Engineer: An arginine on a loop of the target meets a cluster of acidic side chains on our nanobody. The target is acetate CoA-transferase subunit alpha from Jeotgalibaca dankookensis.

Its sequence is: MNKLITIEEAINTIEDGAVIMIGGFLGSDLPESLIDAIVKSGVKDLTLIANDTGFTNLGPGKMVAAKQFKKIIVSYIRTNQEAKRQIQAGELEVELLPQEELYQKLLQAGFGQNSNYYADVALLFANKVDRHGNMVAKYTNRNMNNLMALASQTTVVEALEVVEANEFESTIPQTPGIFVDYVVEKVHEGILEKV

The starting nanobody is: EVQLVESGGGTVQPGGSLRLSCEVSGTTFRILAMGWDRQAPGKQRELVATIAISGYIYYADSVKGRFAISRDKDKNTVYLEMNNLKPEDTAVYYCDVISIDEGTFDYSESWGQGTQVTVSS

In silico complex, binder last:
């Protein structure tokens, strides 16, 4: 019942060619500690399913810069010049979908109706997560976290804060813990360069 | 619905400076990123600079070191300080905002009407 594990344990099963989902929107609500560990591991030929590739060298953009993806399935790439370069060079395959269409495909995959959008692992972020995997994300991840958890074999949540189960009493969890396999605690706060 | 109002364009000589601003208003939305596109005559629209709500900043290579983007978080206003302007910077500059609807969690990209920047010798 305690789902708390280490970051190394969480990413240990991600192999070359895996299909992974990464939560967050344009540099917000990213599982940055998990992403950093995957970059360090050097796995390659991954397929990404995410809202976006973010900015170059941030979040999924770190993995793009490390050339870890063979394919990306996303709704937005305009702020990631390295992704554009790799696509134009024929190094990275892209499927660019309107966000609503991406949501529908994830929903279908979660109900066993579209295996092309079913992932091996979902890597999500939440502000507060208990040891059973119940989580609260403040703004941008509500529906996407649920869809990704549903449409993946394994769901890992990176928690900004690991809390006791009763600390949700003023806030109803947005994702029930039955959809979460593992919880990791954020080990590094990614500090964006601010100007 | 999101409304965007750009200001600060005009005509300057090469080497001059301008400051663009864009005020974003409307209801039931949250901003994820604010920035500036531009479109020169006969050219495609290009992303010039963007600042994410997280504080991360992107600049196109052609403006890096000359332009500075900033944001007033309290007023939903984004600014573009343009220094050492060149004739190649002549374009219509569009405020570019990515926002999310707090009810549906769909995102959208919105553009303003544009403000002309002309760098003439």
């Amino acid at each position: 019942m305690n789902k708390l594990i280490t970051i190394e344990e969480a990413i240990n099963t991600i192999e070359d060619g895996a299909v992974i989902m990464i939560g967050g929107f344009l540099g917000s609500d990213l599982p940055e500690s998990l992403i950093d560990a995957i970059v360090k591991s050097g796995v390659k030929d991954l397929t990404l399913i995410a809202n976006d590739t973010g900015f170059t060298n941030l979040g999924p953009g770190k993995m793009v810069a490390a050339k870890q993806f063979k394919k990306i399935i996303v709704s937005y790439i305009r702020t990631n010049q390295e992704a554009k370069r790799q696509i134009q060079a024929g190094e990275l395959e892209v499927e660019l979908l309107p966000q609503e269409e991406l949501y529908q495909k994830l929903l279908q995959a979660g109900f066993g109706q579209n295996s092309n959008y079913y992932a091996d692992v979902a890597l999500l972020f939440a502000n507060k997560v208990d040891r059973h995997g119940n989580m609260v994300a403040k703004y941008t991840n509500r529906n996407m976290n649920n869809l990704m958890a549903l449409a993946s074999q394994t769901t890992v949540v990176e928690a900004l804060e690991v809390v006791e189960a009763n600390e949700f009493e003023s806030t109803i969890p947005q994702t029930p813990g039955i959809f979460v396999d593992y919880v990791v605690e954020k080990v590094h706060e990614g500090i964006l360069e601010k100007v | 619905e999101v409304q965007l109002v750009e200001s600060g364009g005009g005509t300057v000589q090469p080497g001059g400076s301008l400051r663009l601003s864009c005020e974003v208003s409307g209801t039931t939305f949250r901003i994820l990123a604010m920035g500036w596109d531009r479109q020169a005559p006969g050219k495609q629209r290009e992303l010039v600079a963007t600042i994410a709500i997280s504080g991360y900043i992107y600049y196109a290579d052609s403006v890096k070191g000359r332009f500075a983007i900033s944001r007033d978080k309290d007023k939903n206003t984004v600014y573009l300080e343009m220094n050492n302007l060149k004739p190649e910077d002549t374009a219509v500059y569009y405020c570019d905002v990515i926002s999310i609807d707090e009810g549906t969690f769909d995102y959208s990209e919105s553009w303003g009407q544009g403000t002309q920047v002309t760098v003439s010798s």

How do they fit together?

Analyst: All the structures and binding effects here are computed, not measured. Numbering runs sequentially along each chain, with no antibody scheme. The arginine is the target's R78, which forms salt bridges with the binder's D37, D96 and E109. The site is mostly loops: CDR1 lies against the target's F25 and Y139, CDR2 covers F55, and CDR3 reaches L26, Y76 and the helical Q99.

Engineer: The opening step is Y58→D, in CDR2. How does it fare?

Analyst: It comes out ahead in the prediction and becomes the template, the design that later steps build on and are compared with. Tyrosine lay against the target's F55 and Q81, hydrogen bonding to the latter. Aspartate bonds to the target's T56 instead, while the binder's Y56 gains a bond to the backbone of N57. Some packing is lost, so a short polar group seems to suit this spot.

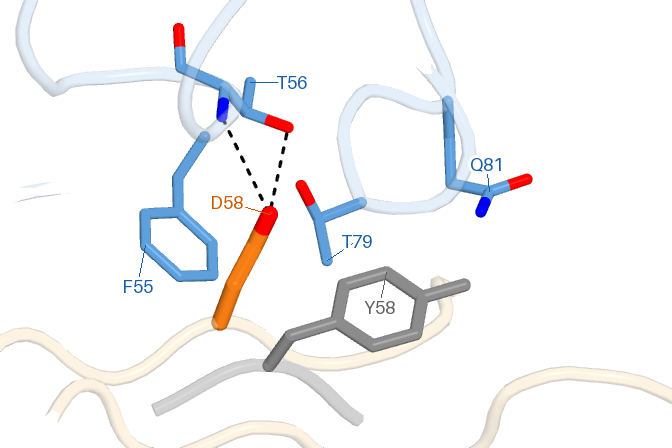
Y58→D with the target's F55, T56, T79 and Q81; the old side chain is gray, the new one orange and target residues blue. Dashes in these pictures mark polar contacts in a single prediction; the description keeps to bonds found in a majority of the models.

Engineer: What about A52→P + D58→T + E109→D?

Analyst: That falls far behind in the prediction. The binder's position 52 leaves the target's F55, and threonine at 58 trades the T56 hydrogen bond for contact with that ring. The new bond to N57 disappears too. In CDR3, D109 keeps glutamate's links to the target's Y76 and R78. This points toward CDR2, but no single substitution can be blamed.

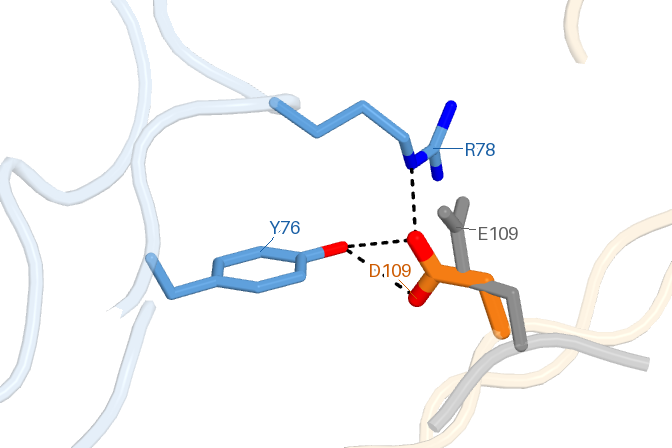
E109→D beside the target's Y76 and R78.

Engineer: And L32→K, in CDR1?

Analyst: Lysine comes out behind in the prediction. Leucine touched the target's F25 and L26, whereas lysine keeps only F25. A flexible, charged side chain probably covers this greasy patch less well.

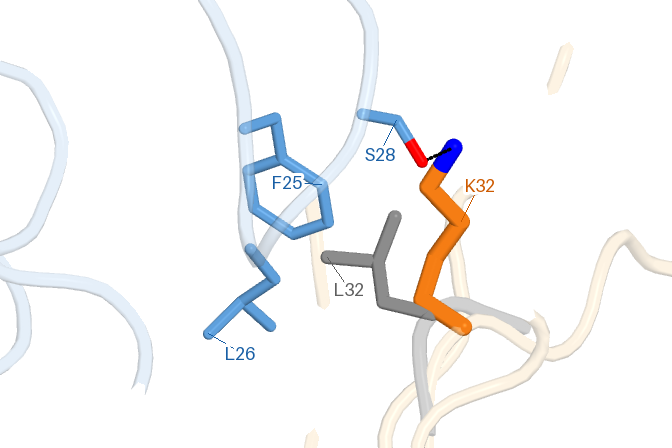
L32→K near the target's F25, L26 and S28.

Engineer: Suppose we take L32→F + A33→K + Y56→F.

Analyst: The prediction puts it far behind, with no reliable placement on the target. The binder's A33 only grazed the target's L26 and F55, so lysine brings bulk and charge near hydrophobic groups. Phenylalanine at 56 lacks the hydroxyl that could bond to the target's N57. Either might hurt, as might the ring at 32; their effects can't be separated.

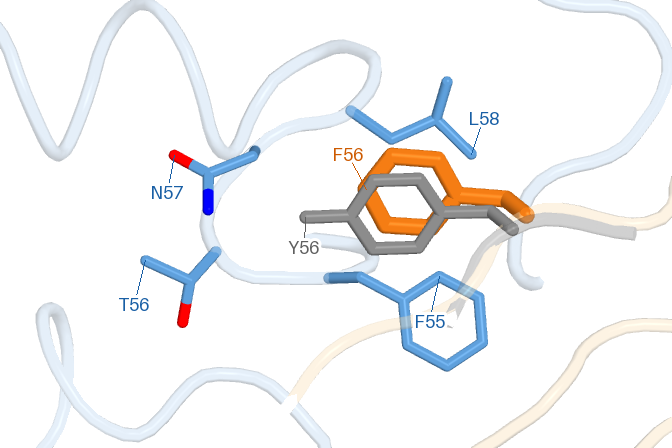
Y56→F with the target's F55, T56, N57 and L58.

Engineer: What does Y107→W do in CDR3?

Analyst: It comes out about level in the prediction, so the template keeps tyrosine. Both rings rest against the target's S75 and Y76. Tryptophan gives up the target's N51 and D52, including a hydrogen bond to D52, but reaches F25 and Q99, bonding to the latter through its own backbone. Despite added contacts elsewhere, it looks like an even trade.

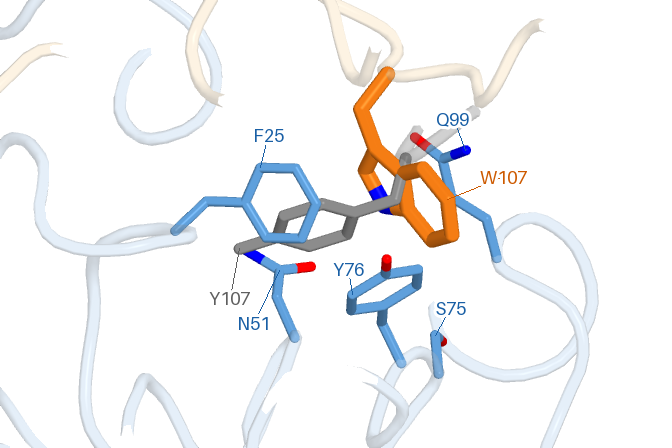
Y107→W with the target's F25, N51, S75, Y76 and Q99, the old binder laid onto the new pose.

Engineer: How about E109→V?

Analyst: Far behind in the prediction, and the binding mode becomes uncertain. Glutamate hydrogen bonded to the target's Y76 and paired with the positive charge of R78. Valine can do neither, which likely explains the loss.

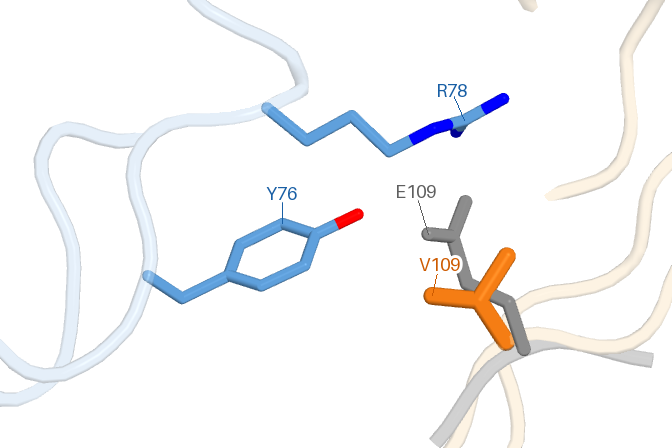
E109→V next to the target's Y76 and R78.

Engineer: What happens with Y107→D?

Analyst: This step lands behind in the prediction. Aspartate makes hydrogen bonds to the target's N51 and Q99, but the ring's packing against S75 and Y76 is gone. Since tryptophan held level, I infer that this position needs broad surface more than extra polar bonds.

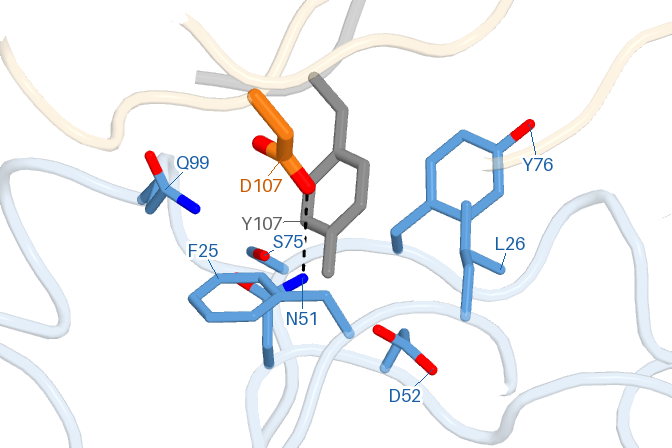
Y107→D among the target's F25, L26, N51, D52, S75, Y76 and Q99.

Engineer: And I98→L, also in CDR3?

Analyst: Leucine comes out far behind in the prediction, without a trustworthy pose. Isoleucine nestled against the target's L26 and Y76. The two are equally large and both hydrophobic, so isoleucine's branch near the backbone may matter, either for the fit or for the loop's shape.

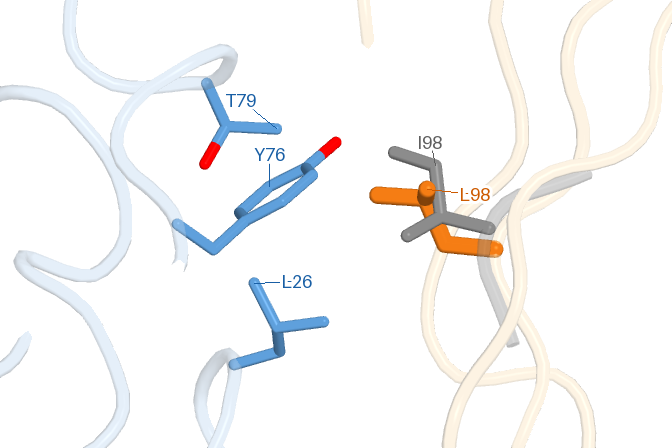
I98→L with the target's L26, Y76 and T79.

Engineer: Further along that loop, what about E102→M?

Analyst: In the prediction it drops far behind, and no dependable complex emerges. Glutamate merely leaned on the target's T140, a contact that doesn't explain so large a loss.

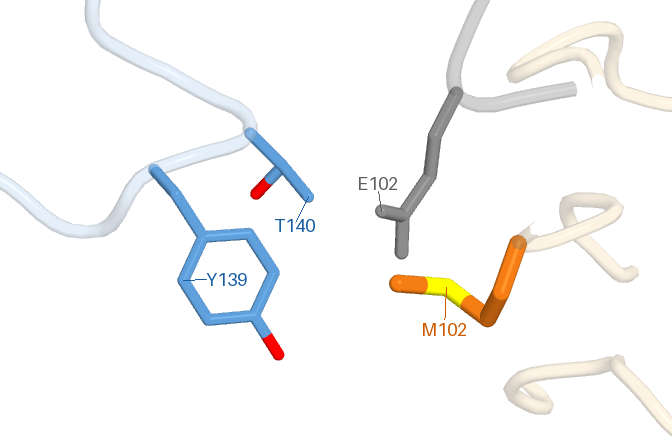
E102→M near the target's Y139 and T140, the variant laid onto the earlier design's pose.

Engineer: And E102→H at the same position?

Analyst: Histidine comes out behind in the prediction, though by less. It makes no lasting contact with the target, and the binder's Y107 loses the target's D52 while gaining a backbone bond to Q99. Position 102 may therefore influence how the rest of CDR3 sits.

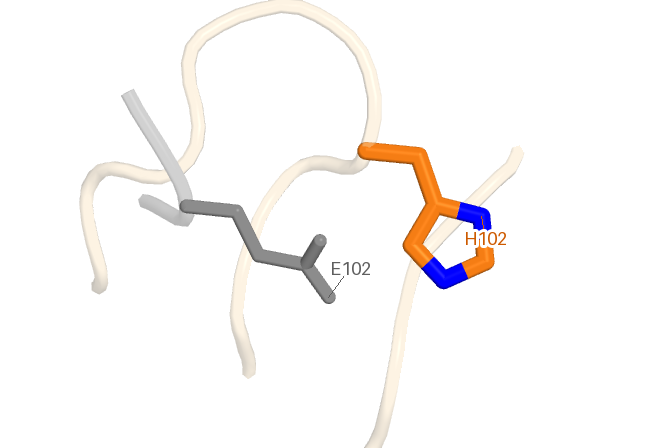
E102→H with the old binder laid onto the new pose and no target residue close enough to draw.

Engineer: What comes of S54→T + I98→F + E109→I?

Analyst: The combination ends up far behind in the prediction, its placement unresolved. The binder's S54, in CDR2, only brushed the target's G27 and L58. The other substitutions replace the isoleucine beside the target's L26 and Y76 and remove an acid from R78. Both positions have proved sensitive alone, but their shares here are unknown.

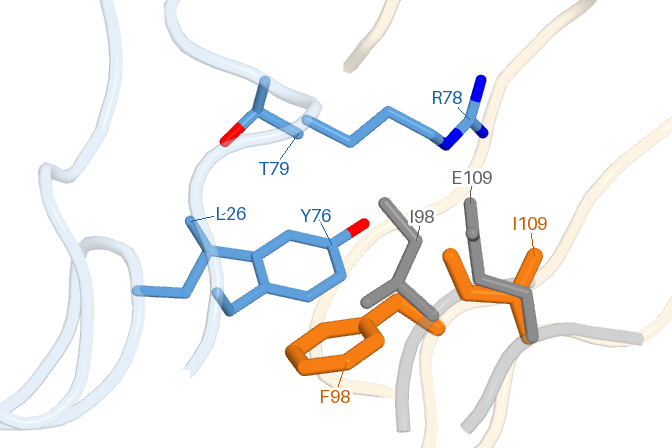
I98→F + E109→I with the target's L26, Y76, R78 and T79, the variant laid onto the earlier design's pose.

Engineer: How does T50→A do, in CDR2?

Analyst: It trails far behind in the prediction. Alanine still touches the target's F55, as threonine did, yet the binder's L32 loses the target's F25 and its Y107 loses D52. Threonine may help seat the whole binding face, though the local contact doesn't show how.

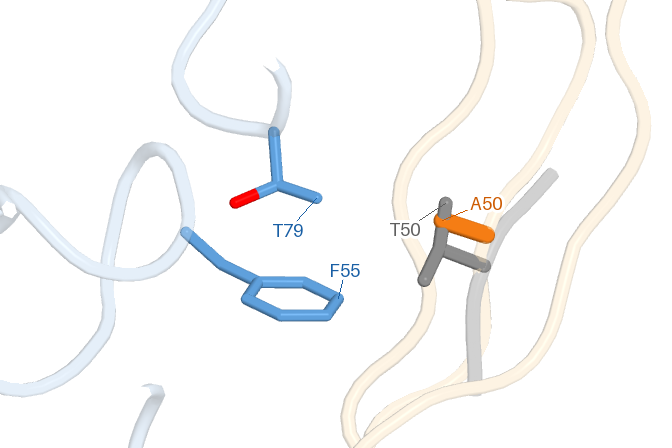
T50→A beside the target's F55 and T79.

Engineer: Back in CDR1, what about L32→Y?

Analyst: Tyrosine comes out ahead in the prediction and joins D58 in the template. It keeps leucine's contacts with the target's F25 and L26, extends to S28 and hydrogen bonds to T140. The binder's A33 and Y107 also gain contacts. Unlike lysine, the ring plausibly covers the hydrophobic patch while offering a hydroxyl to its polar rim.

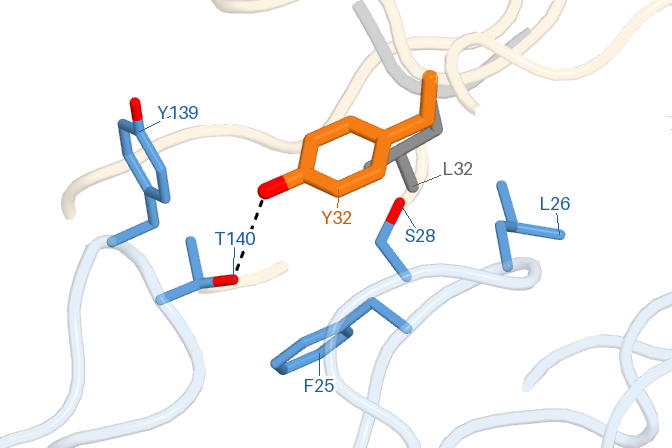
L32→Y with the target's F25, L26, S28, Y139 and T140.

Engineer: From there, how does Y32→K + E102→D + Y107→W fare?

Analyst: The prediction leaves it far behind. Lysine gains a salt bridge to the target's D29 but loses L26 and T140. Neither acid at the binder's 102 holds a contact, and tryptophan again exchanges the target's N51 and D52 for F25 and Q99. Lysine's earlier showing makes it a suspect, although this step doesn't isolate it.

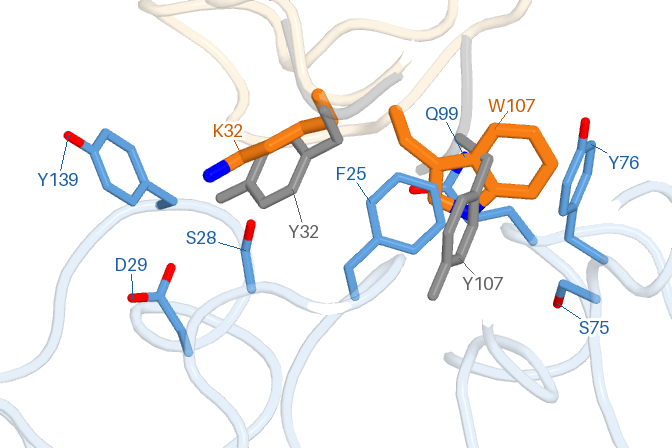
Y107→W + Y32→K with the target's F25, S28, D29, S75, Y76, Q99 and Y139, the old binder laid onto the new pose.

Engineer: And I53→E + D106→L + Y107→W?

Analyst: This set comes out ahead in the prediction, and all three enter the template. In CDR2, glutamate hydrogen bonds to the target's S28, which isoleucine only skimmed. In CDR3, leucine settles against the target's Q99 and E100, where aspartate hardly reached and may have been repelled by E100. Tryptophan leaves the target's N51 and D52, lying against F25 and Y76 and bonding to Q99 through both backbone and side chain. It was level alone on an earlier template, so the credit stays with the group.

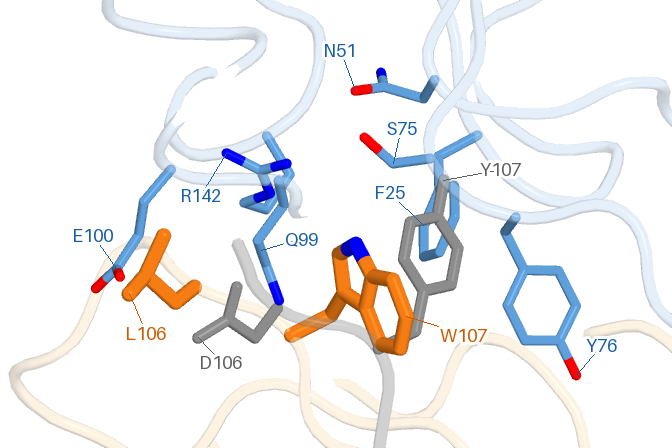
Y107→W + D106→L with the target's F25, N51, S75, Y76, Q99, E100 and R142.

Engineer: Which design is best overall?

Analyst: That one, carrying L32→Y + I53→E + Y58→D + D106→L + Y107→W. It comes out far ahead of the start in the prediction, with a confidently modelled interface, although Y32's bond to the target's T140 is no longer seen.

Its sequence is: EVQLVESGGGTVQPGGSLRLSCEVSGTTFRIYAMGWDRQAPGKQRELVATIAESGYIDYADSVKGRFAISRDKDKNTVYLEMNNLKPEDTAVYYCDVISIDEGTFLWSESWGQGTQVTVSS

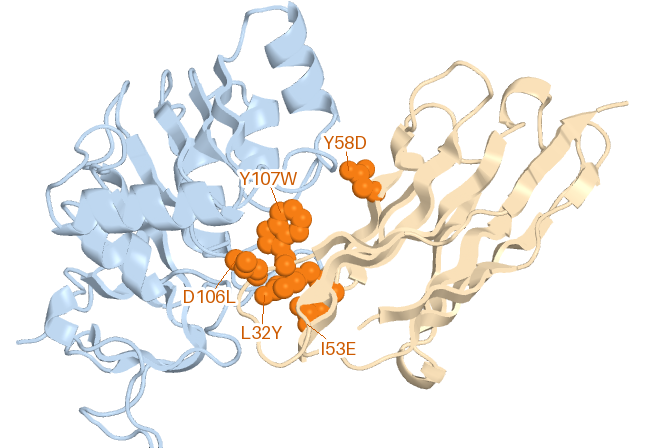
The whole final complex, with the target pale blue, the binder pale orange and side chains that differ from the start as orange spheres.

Engineer: So what does this target want from a binder?

Analyst: The predictions favor acids around the target's R78, supplied by the binder's D37, D96 and E109, of which only E109 was varied. For the target's F25, L26 and Y76, they favor well-fitted hydrophobic surface: tyrosine at the binder's 32, isoleucine at 98 and a large aromatic at 107. Around the target's F55, they favor keeping the binder's T50, with A52 and Y56 alongside and aspartate at 58 bonding to the target's T56. The binder's E53 and L106 are supported only together with W107.

They disfavor lysine at the binder's 32, aspartate at 107, a hydrophobic residue at 109, and methionine or histidine at 102. Even modest changes, such as leucine at 98 or alanine at 50, carry a large predicted cost, and a new hydrogen bond or salt bridge need not repay lost packing.